User: This nanobody is designed against a bacteriophage protein from Serratia. How does it sit on the target?

Target: MIISEIPLTPNNQRFRISLGGKVVNMCIQWRGVAGWTLDLTDEAGGAMAYGLPLVPGRDLLGQFRHLGINGMLVVASDVTAEEYPTKDNLGIGSHLYFVEV

Starting nanobody: EVQLVESGGGLVQPGGSLRLSCAASGYTVSNFITGWYRQAPGKGREFVAAILRSGLLLYADSVKGRFTISRDNSKNTVYLQMNSLRAEDTAVYYCAAQEIGRSSKDYWGQGTQVTVSS

Co-folded model of the target and the binder:
């Protein structure tokens, strides 16, 4: 699997996931005006990245190469490259992808 | 049946350009994520570029600014324009397509050799 969708719902959620062979805890939260955000912690609960906004069209991990995650996290809607995920469409009409590099 | 056929590879000098083509049949390129991967001798396959269904373009950091992926829906073809080529770009380039959100099914072309040598 070269590009995979991380299955999300339009709800606050936490789950464990393997990204490019590294196991992390992922937390997705709706923060109102700030929109959807992403937190990553390691298996032991240690902080890796907090409060990453789900900005469409960029690698959310672009400034976090030191975390040892061999891939990119990218948000895109089904409709346009620039559409932010809405409160109700996360995982439905907008998606979080992991791109293995 | 899904088929991907790469073309456009060859030998080029450093600083030169090549355009790779991935002609698709058995699916519509706008309905899939299509991308380019490459594999140098003795190395693992690495991501180069992809175009998502929405038209979003993704690039590996190593090629950003030098390579451009594009899609021509009328020809059911995805292109990789490679500029400012370097010896490190030497590899077999593969086109790949996948349907996101449902299947682990990946489709791969046969590969096309790109050699950058003075």
């Amino acid at each position: 699997m070269i590009i995979s969708e991380i299955p999300l719902t339009p709800n606050n959620q936490r789950f464990r996931i393997s990204l490019g062979g590294k196991v992390v805890n992922m937390c997705i939260q709706w923060r109102g005006v700030a929109g959807w955000t992403l937190d990553l912690t390691d298996e032991a609960g240690g902080a890796m990245a907090y409060g990453l906004p789900l900005v469409p069209g960029r690698d959310l991990l672009g400034q976090f190469r030191h975390l040892g995650i061999n891939g990119m996290l990218v948000v895109a809607s089904d409709v346009t490259a620039e559409e932010y995920p809405t409160k109700d469409n996360l995982g439905i009409g907008s998606h979080l992808y992991f791109v293995e590099v | 049946e899904v088929q991907l056929v790469e073309s456009g590879g060859g030998l080029v000098q450093p600083g030169g350009s090549l355009r790779l083509s991935c002609a698709a049949s058995g699916y519509t390129v706008s309905n899939f994520i299509t991308g380019w991967y490459r594999q140098a001798p003795g190395k693992g396959r690495e991501f180069v570029a992809a175009i998502l269904r929405s038209g979003l373009l993704l690039y590996a950091d190593s090629v950003k600014g030098r390579f451009t992926i594009s899609r021509d829906n009328s020809k059911n073809t995805v292109y990789l324009q490679m500029n400012s080529l370097r010896a490190e770009d030497t590899a077999v380039y593969y086109c790949a397509a996948q349907e996101i959100g449902r299947s682990s099914k990946d489709y791969w072309g046969q590969g096309t050799q790109v050699t950058v040598s003075s």

Reply: Every structure and outcome here is a computed prediction, not an assay result. Numbering runs sequentially along each chain, not by an antibody scheme.

The binder covers a largely hydrophobic strand surface. Its I33, L52 and I100 meet target Y97, L58 meets target V74, and framework F47 rests on target M72, V99 and V101. Binder Y37 and W108 contact target I2, while binder R53 and D61 form salt bridges with target D78 and R65.

User: The first step edits the binder's CDR2: L to W at position 58 and Y to L at 59. What happens?

Reply: L58 rests on target V74, and Y59 grazes target M72. The variant ranks lower, with no reliable pose. Tryptophan may be too bulky, but either edit could be responsible.

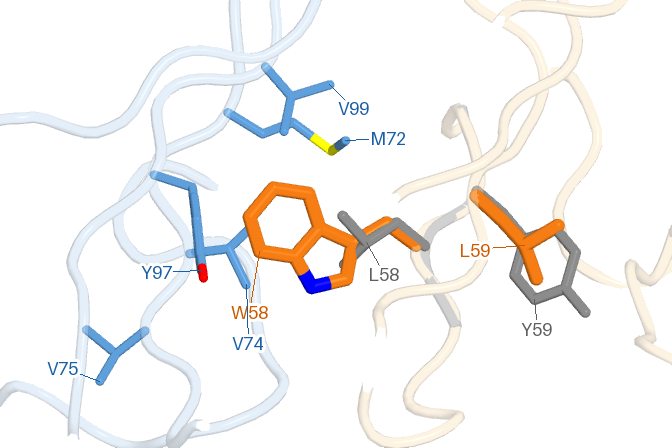
L to W at 58 and Y to L at 59, overlaid on the earlier pose near target M72 and V74, with old side chains gray, new ones orange and target residues blue. Dashes in these pictures mark polar contacts in a single prediction; only those that persist from model to model count as bonds in the text.

User: What about S to T at position 54 with I to V at 100?

Reply: S54 in CDR2 contacts target T80, and I100 in CDR3 contacts target Y97. The pair scores below the parent sequence, and its placement is uncertain. Threonine's extra methyl might crowd the target loop.

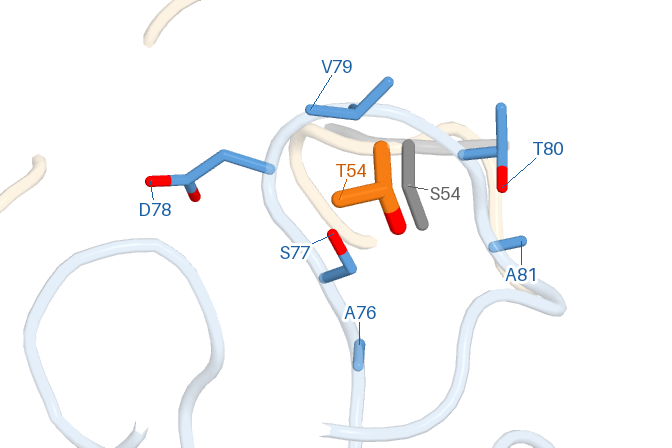
S to T at 54, beside target S77 and T80.

User: And L to F at position 58 with G to D at 101?

Reply: L58 lies against target V74, while G101 in CDR3 skims target E5. The predicted effect is negative, and no dependable pose emerges. Ring bulk or repulsion between acids could explain it.

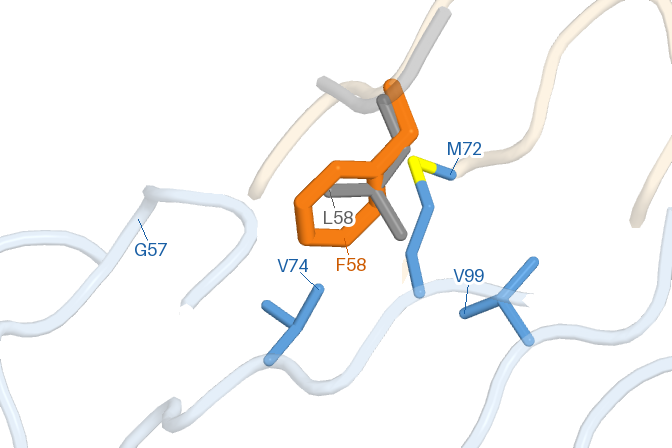
L to F at 58, near target M72 and V74.

User: How does L to F at position 52 fare?

Reply: This CDR2 leucine leans on target Y97. The edit ranks higher and becomes the parent sequence. F52 also reaches target A76, while binder L56 gains target A76 and L58 gains target M72 and V99. The ring probably fills a hydrophobic gap and settles the loop.

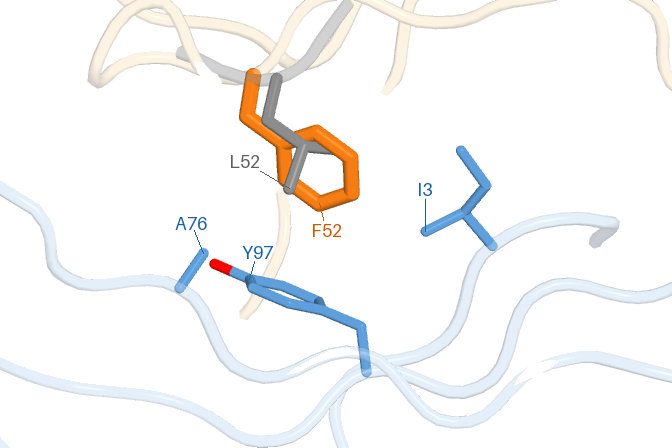
L to F at 52, with target I3, A76 and Y97.

User: What does I to W at position 100 do?

Reply: I100 contacts target Y97. The ranking is essentially unchanged, so isoleucine stays. W100 only brushes target D78, suggesting the original contact matters little.

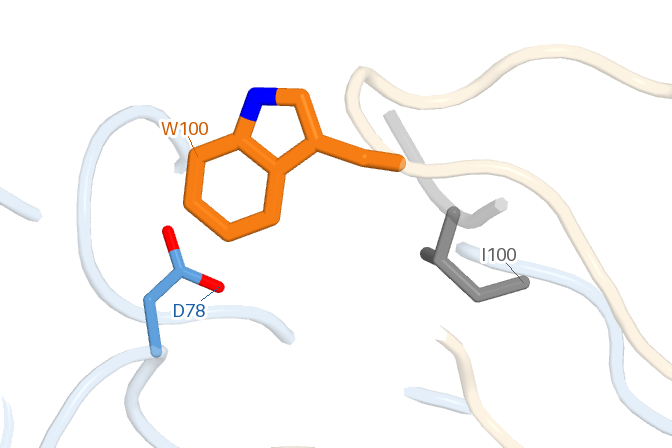
I to W at 100, near target D78, with the old binder overlaid on the new pose.

User: Suppose we combine F to M at position 52 and L to M at 58?

Reply: F52 covers target A76 and Y97, and L58 covers target M72, V74 and V99. The variant scores far below the parent sequence, without a credible pose. Flexible methionines may fit this surface less firmly, though their effects can't be separated.

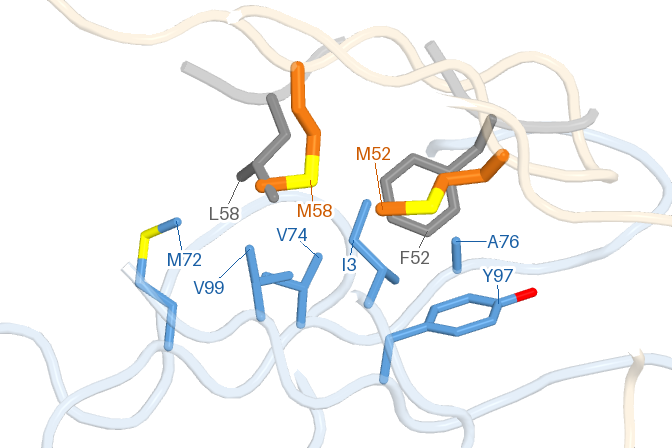
F to M at 52 and L to M at 58, near target V74 and Y97.

User: What about S to G at position 54?

Reply: S54 now hydrogen-bonds to the backbone of target S77 and touches target T80. The edit is predicted to strengthen binding greatly and is carried forward. G54 makes backbone-to-backbone hydrogen bonds with target S77 and A81. Removing the side chain probably lets the loops draw together.

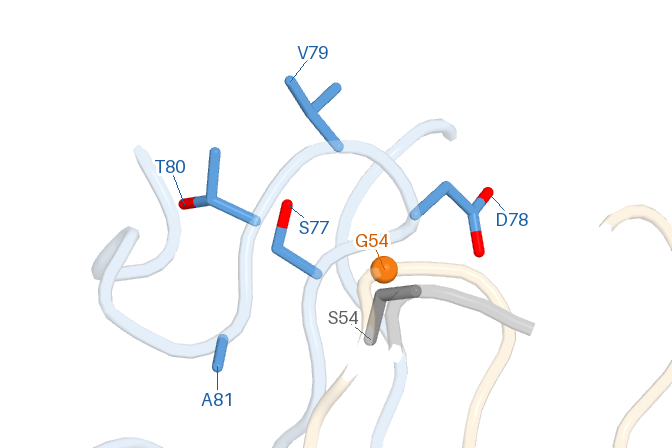
S to G at 54, beside target S77, T80 and A81.

User: And S to R at position 104, in CDR3?

Reply: S104 grazes target M1. The predicted effect is neutral, and the edit is dropped. Binder Y37 gains target M1, but R104 finds no lasting partner and probably faces solvent.

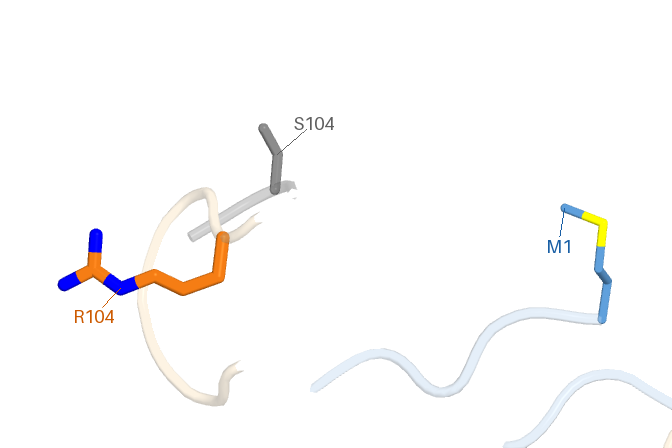
S to R at 104, near target M1.

User: How about F to W at position 52?

Reply: F52 sits on target A76 and Y97. Tryptophan is less likely to bind, by the model. It adds contacts with target I3 and V99, yet binder R53 loses its salt bridge to target D78. The larger ring may push the loop out of position.

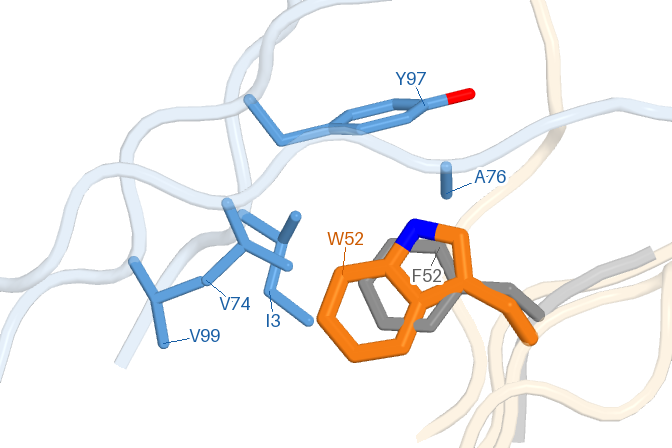
F to W at 52, among target I3, A76, Y97 and V99.

User: What follows from L to V at position 56 with S to T at 104?

Reply: L56 in CDR2 contacts target G57, A76 and A81, and S104 skims target M1. The pair scores level with the parent sequence and isn't kept. Both new residues retain those contacts, and binder F52 gains target V74. Valine seems large enough here.

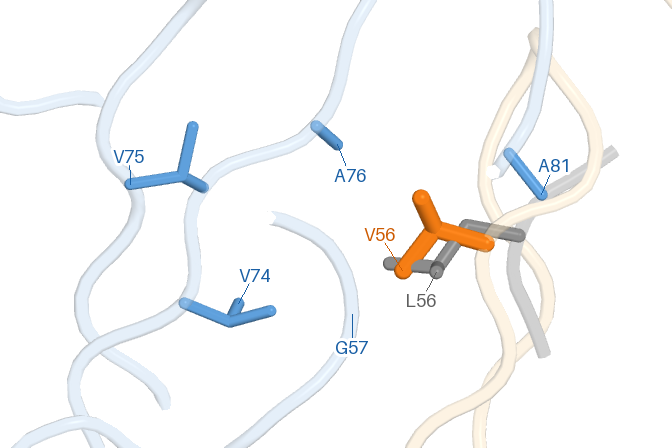
L to V at 56, with target G57, A76 and A81.

User: And A to R at position 50 with L to P at 56?

Reply: A50 in CDR2 lightly touches target I3, and L56 meets target G57, A76 and A81. This ranks far lower, with no trustworthy pose. Arginine might bury a charge in a hydrophobic patch, or proline might distort the loop.

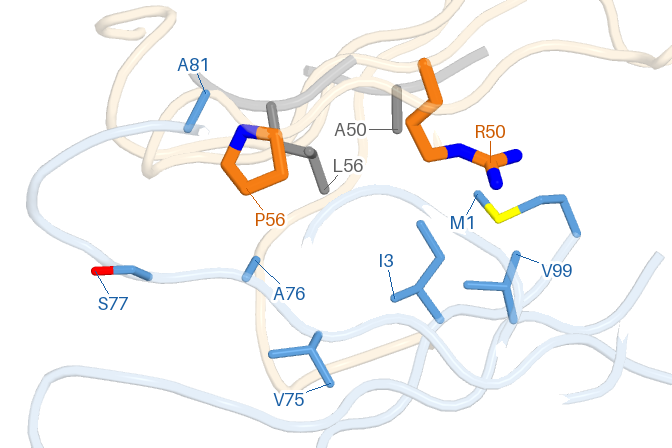
A to R at 50 and L to P at 56, near target I3, A76 and A81.

User: What about L to V at position 56 with L to I at 58?

Reply: L56 lies on target G57, A76 and A81, and L58 on target M72, V74 and V99. The predicted effect is positive, and both edits join the parent sequence. V56 keeps its partners, I58 trades target V99 for target R58, and binder F52 gains target V74. Since V56 appeared in a neutral pair, isoleucine's shape is the likelier cause, though it isn't tested alone.

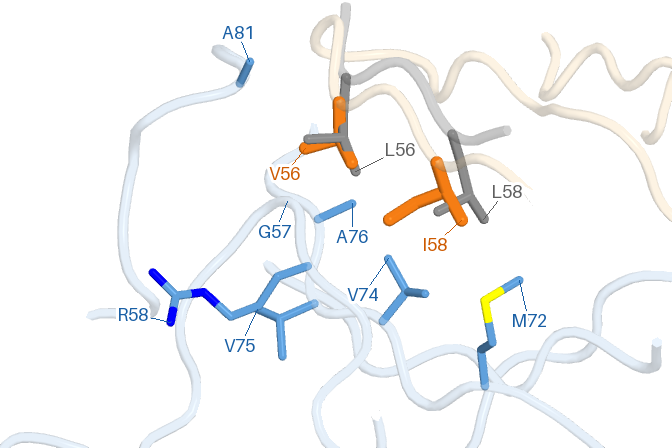
L to V at 56 and L to I at 58, near target R58, V74 and A76.

User: How do I to V at position 33 and S to A at 104 fare?

Reply: I33 in CDR1 contacts target I3 and Y97, while S104 brushes target M1. Together they are predicted to weaken binding. V33 keeps target I3 but swaps Y97 for M1, and A104 has no stable contact. Valine may be too short to reach the tyrosine.

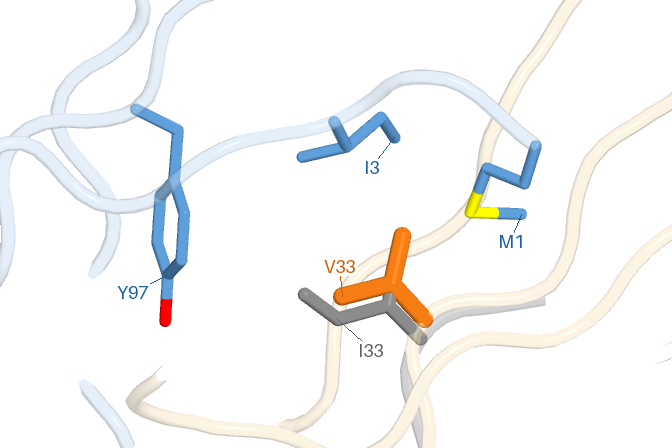
I to V at 33, with target M1, I3 and Y97.

User: And I to N at position 100 with D to E at 106, both in CDR3?

Reply: I100 has no persistent contact by now, and D106 grazes target M1 and I2. The pair scores above the parent sequence and replaces it. N100 stays free, while E106 lies against target M1 and hydrogen-bonds to its backbone. Target E5 gains a backbone hydrogen bond from binder G101 and a salt bridge from binder R102. Binder I33 and R53 lose packing against target I3 and D78, respectively. Glutamate's reach may anchor a rearranged loop, but neither edit is isolated.

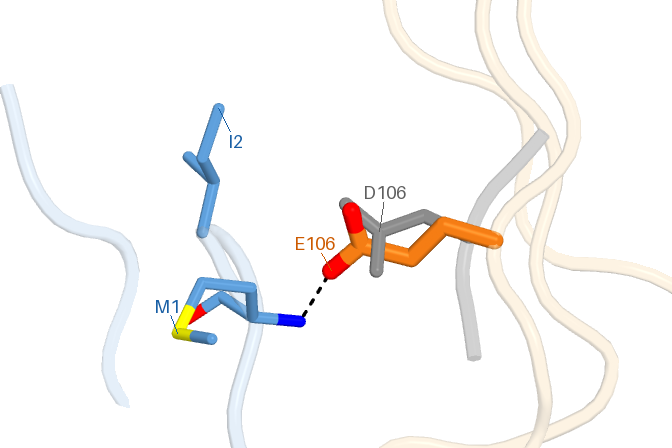
D to E at 106, beside target M1 and I2.

User: What does R to Q at position 53 do?

Reply: R53 in CDR2 forms a salt bridge with target D78 and a hydrogen bond with target H95. The variant ranks about the same, so arginine stays. Q53 only skims target D78 and Y97, suggesting those bonds are dispensable.

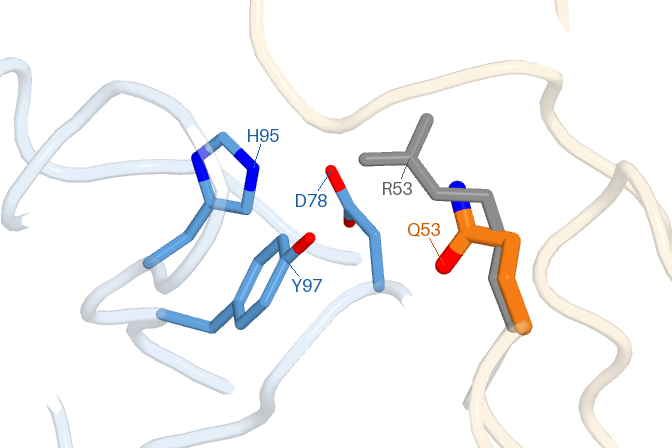
R to Q at 53, with target D78, H95 and Y97.

User: And G to E at position 101?

Reply: G101 bonds backbone to backbone with target E5. This step ranks lower. E101 lands near target E5 and D78, where like charges probably repel, which also fits the earlier pair containing aspartate here.

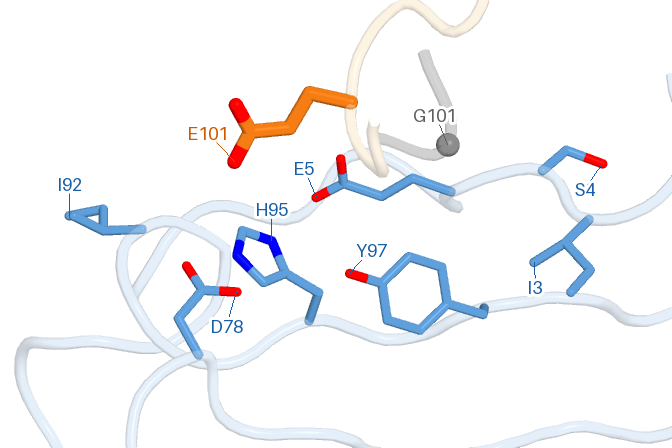
G to E at 101, near target E5 and D78.

User: What about F to Q at position 52?

Reply: F52 contacts target I3, V74, A76 and Y97. Glutamine is far less likely to bind, by the model, and yields no reliable pose. A polar amide probably cannot replace the ring on this hydrophobic patch.

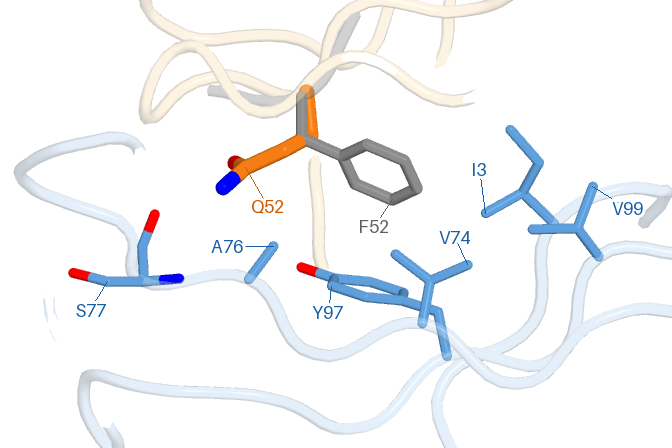
F to Q at 52, overlaid on the earlier pose near target I3, V74, A76 and Y97.

User: Which design comes out best, and what does this target want?

Reply: The best carries F52, G54, V56, I58, N100 and E106. It ranks far higher than the start, with a confidently predicted interface.

Final nanobody: EVQLVESGGGLVQPGGSLRLSCAASGYTVSNFITGWYRQAPGKGREFVAAIFRGGVLIYADSVKGRFTISRDNSKNTVYLQMNSLRAEDTAVYYCAAQENGRSSKEYWGQGTQVTVSS

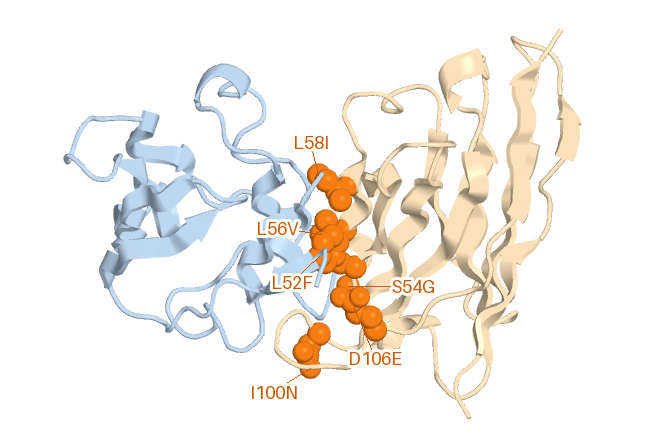
The final complex, with the target pale blue, the binder pale orange and changed side chains as orange spheres.

The predictions favor a hydrophobic core with phenylalanine at binder position 52, over target I3, V74, A76 and Y97, supported by compact aliphatic residues at binder 33, 56 and 58. The framework aromatics at 37, 47 and 108 also make contact but are untested. Around that core, they favor glycine at binder 54 and 101 for backbone hydrogen bonds, with binder R102 and E106 holding target E5 and M1. Binder positions 53, 100 and 104 look more tolerant.

They disfavor a larger or polar side chain at binder 52 and an acid at 101. Aromatics at 58, methionines at 52 and 58, valine at 33, threonine at 54, arginine at 50 and proline at 56 also look risky, though that evidence comes only from paired edits.